# A minibinder against an mCpol domain-containing protein

The binder covers a mostly helical surface of an mCpol domain-containing protein from Microbacteriaceae. This patch combines exposed leucines, serines and charged side chains on the target's helices with neighbouring loops. The binder is an 86-residue helical protein.

Target sequence: MNRVNSTGSFLYFDGDDVGAGIELMLLEGDLAGAADLSVRISEAVSLLASSLELEMAAEVVFAAGDEVLARTSLPIIAEDIERLREQFRTRSGLTISCGVAESAGEATRHLHLAKLRGKNRTEVVTIG

Starting binder sequence: SVEEDLVEALKQMDDEELVRKHQASFYRALQIIRDKDSDESEEERAEKLRRLASYRQDIEEILEERGQLEDFMEAMEAFIKRLAAQ

Predicted structure:
Amino acid sequence: MNRVNSTGSFLYFDGDDVGAGIELMLLEGDLAGAADLSVRISEAVSLLASSLELEMAAEVVFAAGDEVLARTSLPIIAEDIERLREQFRTRSGLTISCGVAESAGEATRHLHLAKLRGKNRTEVVTIG
Amino acid sequence: SVEEDLVEALKQMDDEELVRKHQASFYRALQIIRDKDSDESEEERAEKLRRLASYRQDIEEILEERGQLEDFMEAMEAFIKRLAAQ
Repeated sequence: MNRVNSTGSFLYFDGDDVGAGIELMLLEGDLAGAADLSVRISEAVSLLASSLELEMAAEVVFAAGDEVLARTSLPIIAEDIERLREQFRTRSGLTISCGVAESAGEATRHLHLAKLRGKNRTEVVTIG
Repeated sequence: SVEEDLVEALKQMDDEELVRKHQASFYRALQIIRDKDSDESEEERAEKLRRLASYRQDIEEILEERGQLEDFMEAMEAFIKRLAAQ
């Protein structure tokens, strides 16, 4: 069992290439596709937020656009995060990246690392 | 629907994982009840508690269908004793 820490953790999720996906459809004149993708993203974000609250016993700090920030004081299992990222991909058709840390600021930095390291991944604090 | 997807995810979990999710849900409900500093309205807090309770009920129904309710109740009793000792 891989634990993040015992005092609390933040999880920051951000959809991969969501804006680019919608923009491409608009540039191609595919208004129906853009609307469909937007709906799928909205539904996937709603599902992710609910899953964090119910499956991870987390407090959702915000859920907006293609992002969700949450926090929990319970141990985090890496497999739970990966299941939630796969759930987002299945529902939306796009991947999502996640940063995990003891603070929102560090979770944001790890999310940026996830994006830089190829997206579609989780980055967790390993050494301070 | 979101609700259907959440139930489907539960059905994919094994018994040990279901018990852990039930325990986490129970603990979270206690945190909400004990949080005196929340800015949330009474309605918002009540809705969160109802959703957590419904989730725990869904888990219990799945465990019952699998014939595991007696083992689950023993695990839950032990879990509650650990919380009371803290």

Structures and effects on binding alike come from computation, not from experiment. Each mutant is compared with the parent sequence, meaning the best design at that point. Mutations are always in the binder.

## R51W

R51W has a strongly negative predicted effect. In the parent sequence, R51 on binder helix 3 hydrogen-bonds to target S50 and forms a salt bridge with target E53. The mutant cannot be placed reliably on the target. Tryptophan is bulky and uncharged, so it probably suits this polar spot poorly.

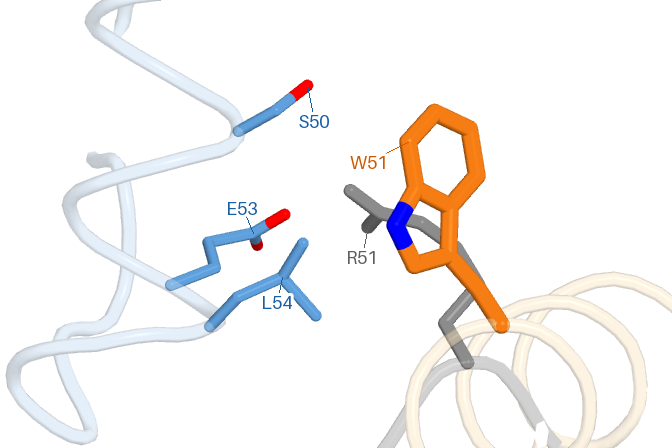
R51W beside target S50, E53 and L54, with the old side chain in gray, the new one in orange and target residues in blue. Only one of the repeated predictions is pictured each time, with dashes for its possible hydrogen bonds; the description keeps to bonds found in a majority of the models.

## D5N+Y55A

The D5N+Y55A mutant ranks far worse. Binder D5, on helix 1, normally lies against target L47 and pairs with target R91, while binder Y55, on helix 3, covers target L54 and E55. The mutations remove a charge and an aromatic ring, and no dependable binding mode emerges. Either loss could be responsible.

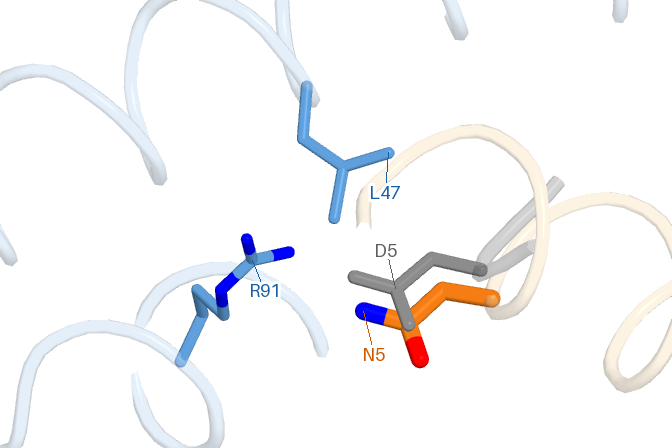
D5N near target L47 and R91, with the mutant overlaid on the parent sequence's pose.

## L52M

Predicted binding is reduced by L52M. Both side chains at this helix 3 position rest against target L54, so the contacts alone do not explain the drop. Branched leucine may fit its partner more snugly than flexible methionine does.

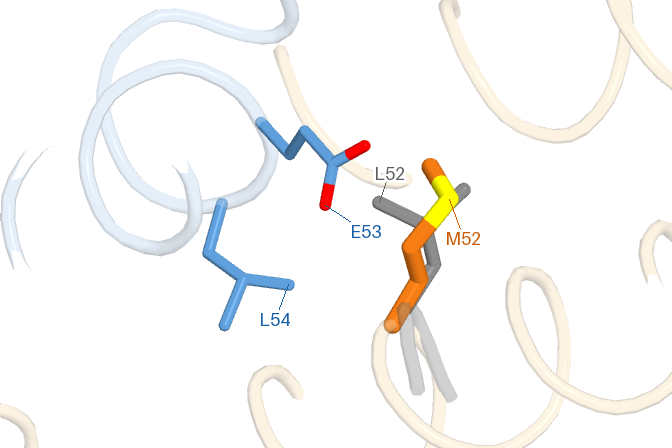
L52M with target E53 and L54.

## Y55H

Y55H leaves predicted binding essentially unchanged. Histidine meets target L54 and E55 as tyrosine does, suggesting that a smaller ring can serve in this setting. Elsewhere, binder R20 gains a salt bridge with target D80, and binder K21 loses its hydrogen bond to the backbone of target E55. The mutation is not kept.

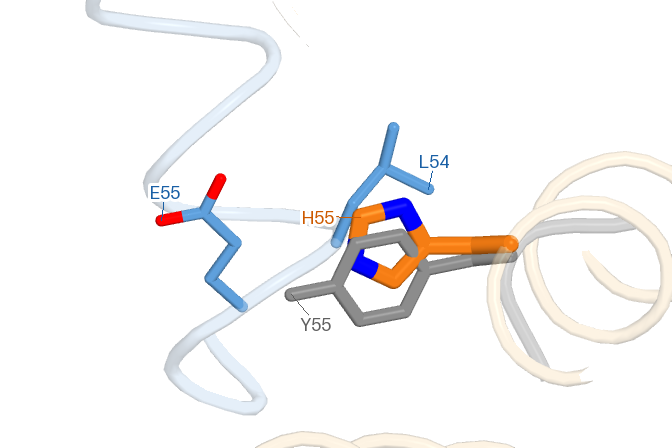
Y55H with target L54 and E55.

## A9S+R51K

Together, A9S+R51K are predicted to be harmful. On binder helix 1, A9 only grazes target E55, whereas serine hydrogen-bonds to it. Lysine at binder position 51 keeps the positive charge but loses arginine's bonds to target S50 and E53, and just brushes target L54. Arginine's reach and broad, hydrogen-bonding tip may matter here, although the paired mutations cannot be judged separately.

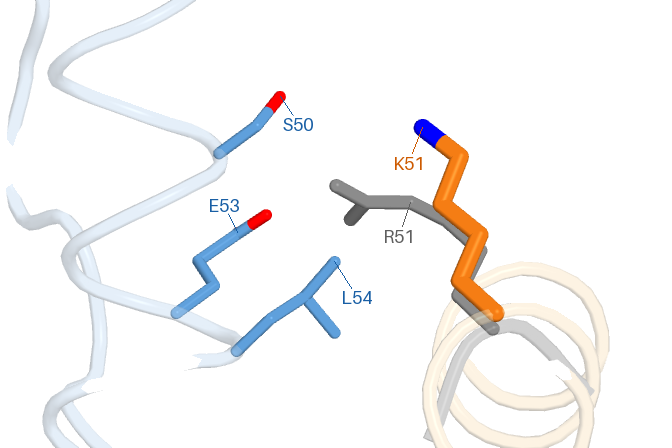
R51K with target S50, E53 and L54.

## L6M

With L6M, the design ranks worse. Leucine on binder helix 1 sits against target L47, S50 and S51, while methionine shifts to target S51 and L54. Giving up the hydrophobic contact with target L47 is a plausible cost.

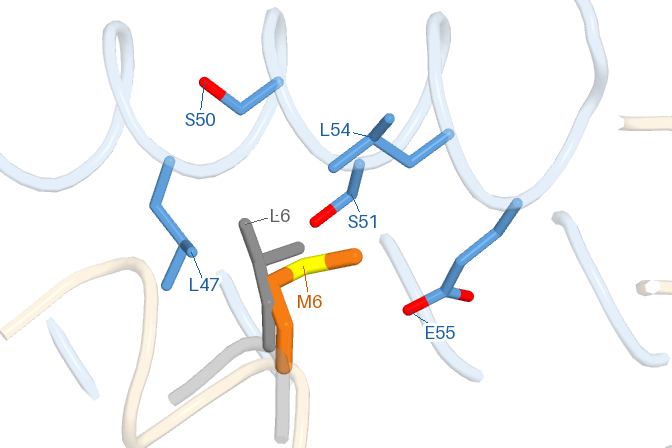
L6M among target L47, S50, S51, L54 and E55.

## A24V

A24V improves predicted binding. Alanine on binder helix 2 scarcely reaches target A57 and L74, but valine settles against both and against target M56. Its extra methyl groups appear to fill a space between the binder and these target loops. The gain comes even though binder K21 loses its hydrogen bond to the target E55 backbone and binder E40 approaches the similarly charged target E59. This mutant becomes the parent sequence.

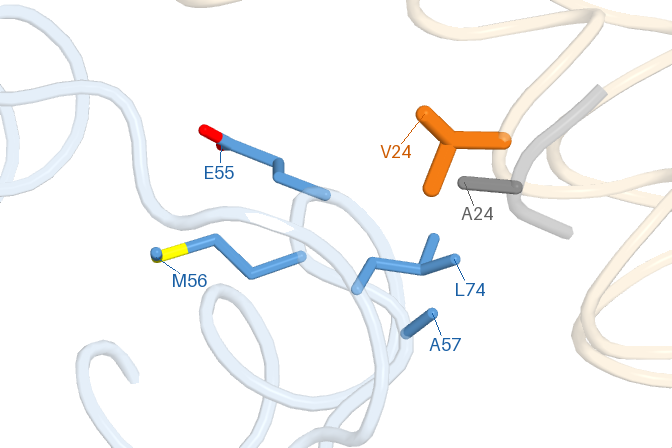
A24V with target E55, M56, A57 and L74.

## L6I

The predicted effect of L6I is positive. In the current parent sequence, binder L6 touches target L47, S50, S51 and L54. Isoleucine contacts only the leucines, and the close approach of binder E40 to target E59 disappears. Branching nearer the backbone may give a better match to this nonpolar pair. L6I is carried forward alongside A24V.

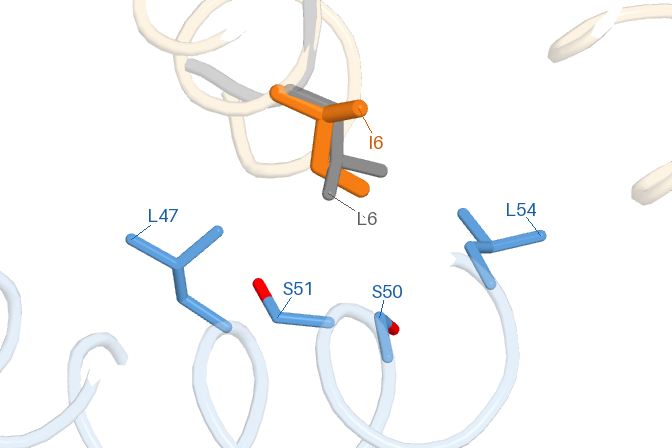
L6I with target L47, S50, S51 and L54.

## A29S+A53D

A29S+A53D ranks better. Binder positions 29, on helix 2, and 53, on helix 3, have no lasting contact with the target before or after, so the interface offers no explanation. These more polar residues might act through the binder's own structure, but neither can be credited alone. Both join the parent sequence.

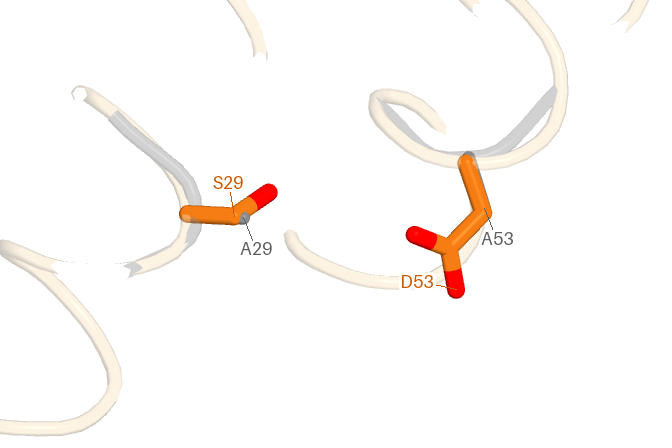
A29S+A53D, with no target residue close enough to be drawn.

## V24A

Reverting with V24A reduces predicted binding. Valine's packing against target M56, A57 and L74 gives way to glancing contacts with target E55, A57 and L74. This supports the idea that alanine is too small for the space.

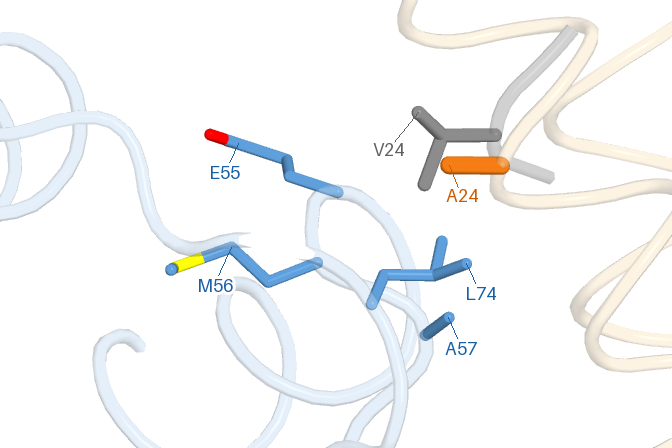
V24A with target E55, M56, A57 and L74.

## Y27D

Y27D is predicted to be harmful. The tyrosine on binder helix 2 leans on target L74, which the short, charged aspartate hardly reaches. Binder V24 also loses its contacts with target A57 and L74. The ring therefore seems both to cover a hydrophobic residue and to help keep its neighbour seated.

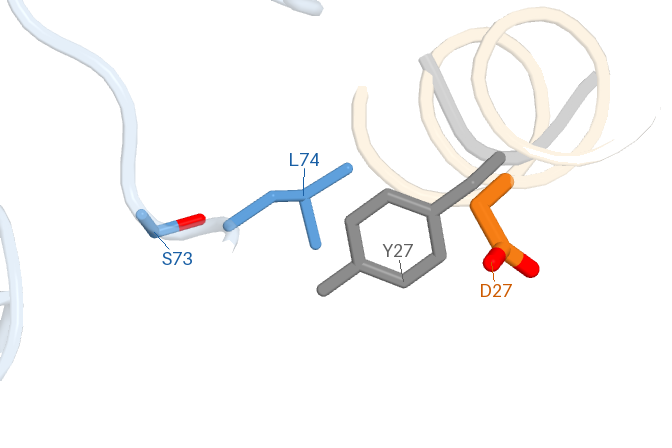
Y27D with target S73 and L74.

## F79Y

The F79Y mutant ranks about level with the parent sequence. Neither ring at this position on binder helix 4 makes steady contact with the target, consistent with the added hydroxyl making little difference. Phenylalanine is retained.

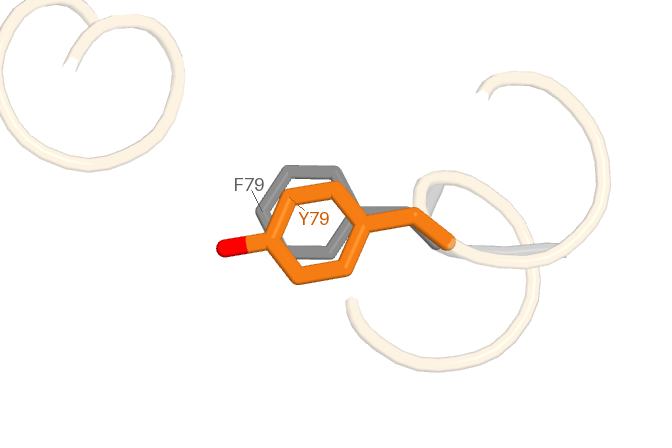
F79Y, with no target residue near enough to show.

## I6N+R20S

Predicted binding falls sharply with I6N+R20S. In the parent sequence, binder I6 covers target L47 and L54, and R20 on binder helix 2 lies along target I77 while forming a salt bridge with target D80. The mutant has no trustworthy docked arrangement. Asparagine is a poor chemical match for leucines, and serine lacks arginine's length and charge, so both mutations may contribute.

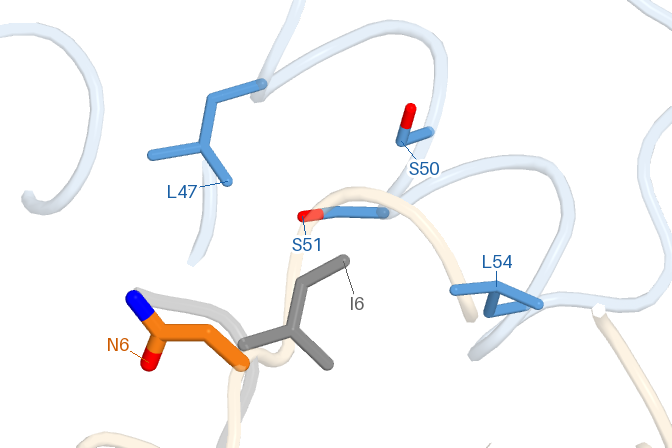
I6N near target L47, S50, S51 and L54, with the mutant superimposed on the parent sequence's pose.

## V24A+D37E

V24A+D37E has a negative predicted effect. Binder A24 again only skims target E55, A57 and L74, and binder M13 loses contact with target R83. Position 37, in a binder loop, engages the target with neither acidic side chain. V24A alone gives a similar decline, so there is no clear sign of an effect from D37E.

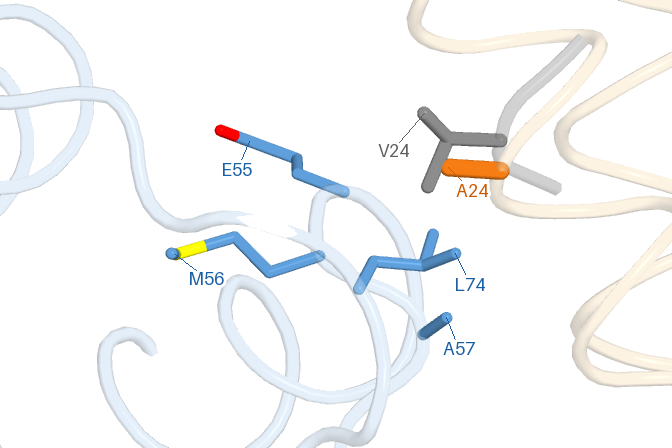
V24A, from the double mutant, with target E55, M56, A57 and L74.

## D35Q+Y55H

The combination D35Q+Y55H ranks much worse. Binder loop position 35 has no stable target contact in either form, histidine at binder position 55 still rests on target L54, and binder I6 adds a contact with target S50. These contacts do not account for the large drop. Y55H was neutral in the starting design, which casts suspicion on D35Q, but the parent sequence has changed since then and the cause remains open.

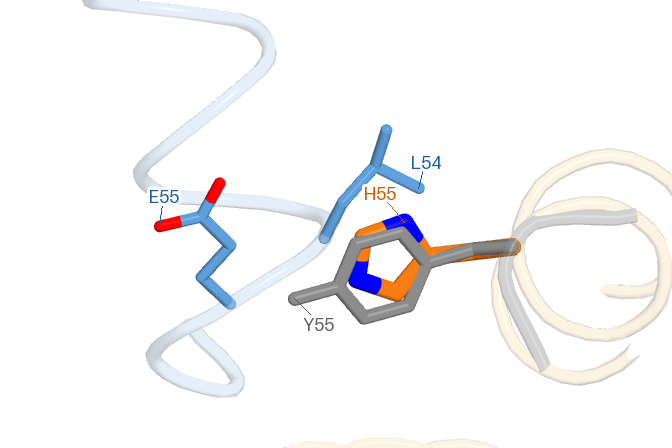
Y55H, from the double mutant, with target L54 and E55.

## R45A

R45A is predicted to be harmless, though no improvement. Neither arginine nor alanine at this position on binder helix 3 holds a contact with the target, so the charge appears dispensable. The parent sequence stays as it is.

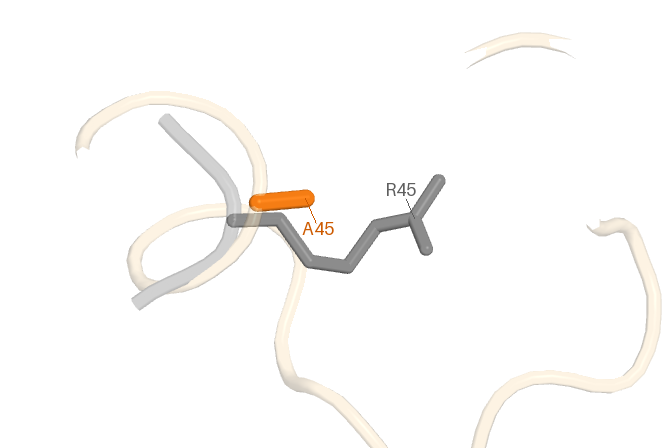
R45A, with no target residue within drawing range.

## V24A+L52M

Predicted binding is greatly reduced by V24A+L52M. Binder A24 makes only slight contact with target A57 and L74, and binder M52 only just reaches target L54. Binder R20 also lets go of target I77 and D80. New contacts, from binder I6 to target S51 and from binder K21 to the target E55 backbone, evidently do not compensate. Each mutation was unfavourable alone, and loosening both hydrophobic patches probably compounds the damage.

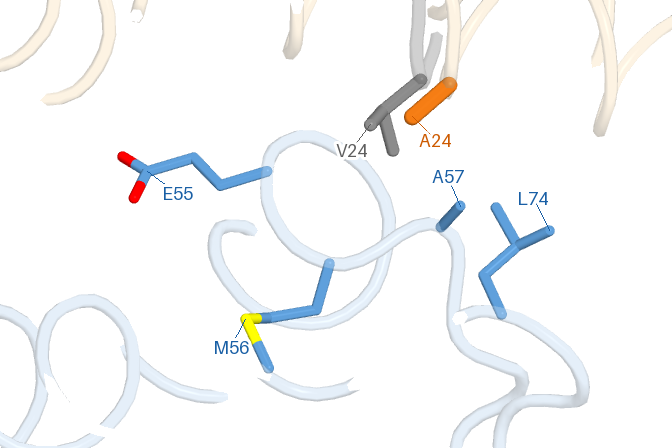
V24A, from the mutant that also carries L52M, with target E55, M56, A57 and L74.

## I6L

The I6L reversion ranks worse. Leucine keeps the contacts with target L47 and L54 and adds target S50 and S51. Touching more residues is thus no advantage here, and isoleucine's shape seems to be what suits the site.

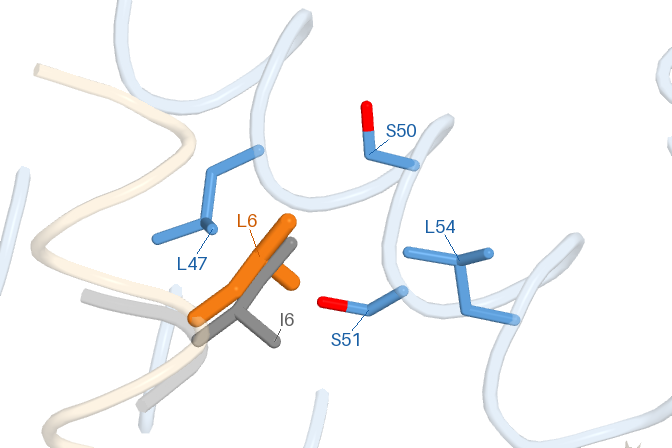
I6L with target L47, S50, S51 and L54.

## Q31Y

For Q31Y, the predicted effect is negative. Glutamine on binder helix 2 hydrogen-bonds to target S73, whereas tyrosine finds no lasting partner, and binder V24 loses contact with target A57. The flexible amide probably reaches the serine in a way that the rigid ring cannot.

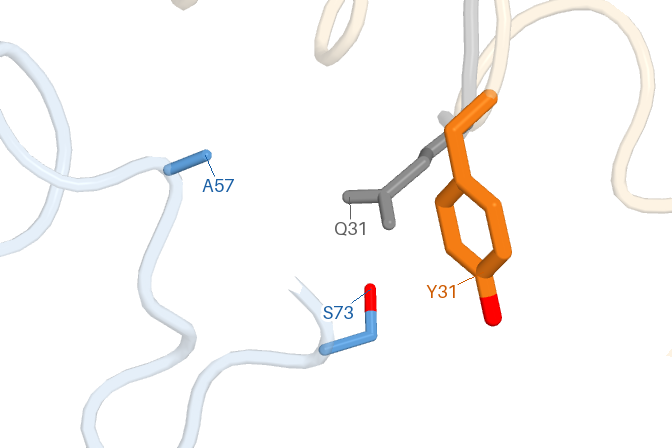
Q31Y with target A57 and S73.

## Final design

The best design carries L6I+A24V+A29S+A53D. It ranks far better than the starting design, and its interface is predicted with confidence.

Final binder sequence: SVEEDIVEALKQMDDEELVRKHQVSFYRSLQIIRDKDSDESEEERAEKLRRLDSYRQDIEEILEERGQLEDFMEAMEAFIKRLAAQ

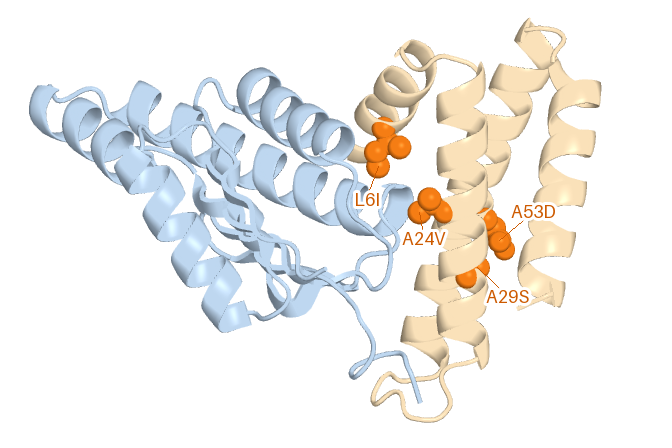
The final complex, with the target in pale blue, the binder in pale orange and the side chains that differ from the start as orange spheres.

## What the target wants from a binder

The predictions favor well-fitted hydrophobic side chains on two patches. On the helical patch, target L47 and L54 prefer isoleucine at binder position 6 to leucine or methionine. Target L54 also takes leucine at binder position 52 and a ring at 55, with tyrosine the safer choice. On the loop patch, target M56, A57 and L74 favor valine over alanine at binder position 24, supported by binder Y27.

Around these patches, the predictions favor keeping the polar pairs: binder R51 with target E53, and binder Q31 with target S73. The salt bridges from binder D5 to target R91 and from binder R20 to target D80 also look worth preserving, though they were only mutated alongside other positions. Binder K21 pairs with target E55 and D80 in the final model but is untested. Away from the interface, binder S29 and D53 are favored as a pair for unclear reasons.

The changes to avoid are those that shrink the hydrophobic contacts or make them polar, put methionine at binder position 6 or 52, or replace binder Q31 or R51 with a bulky aromatic residue.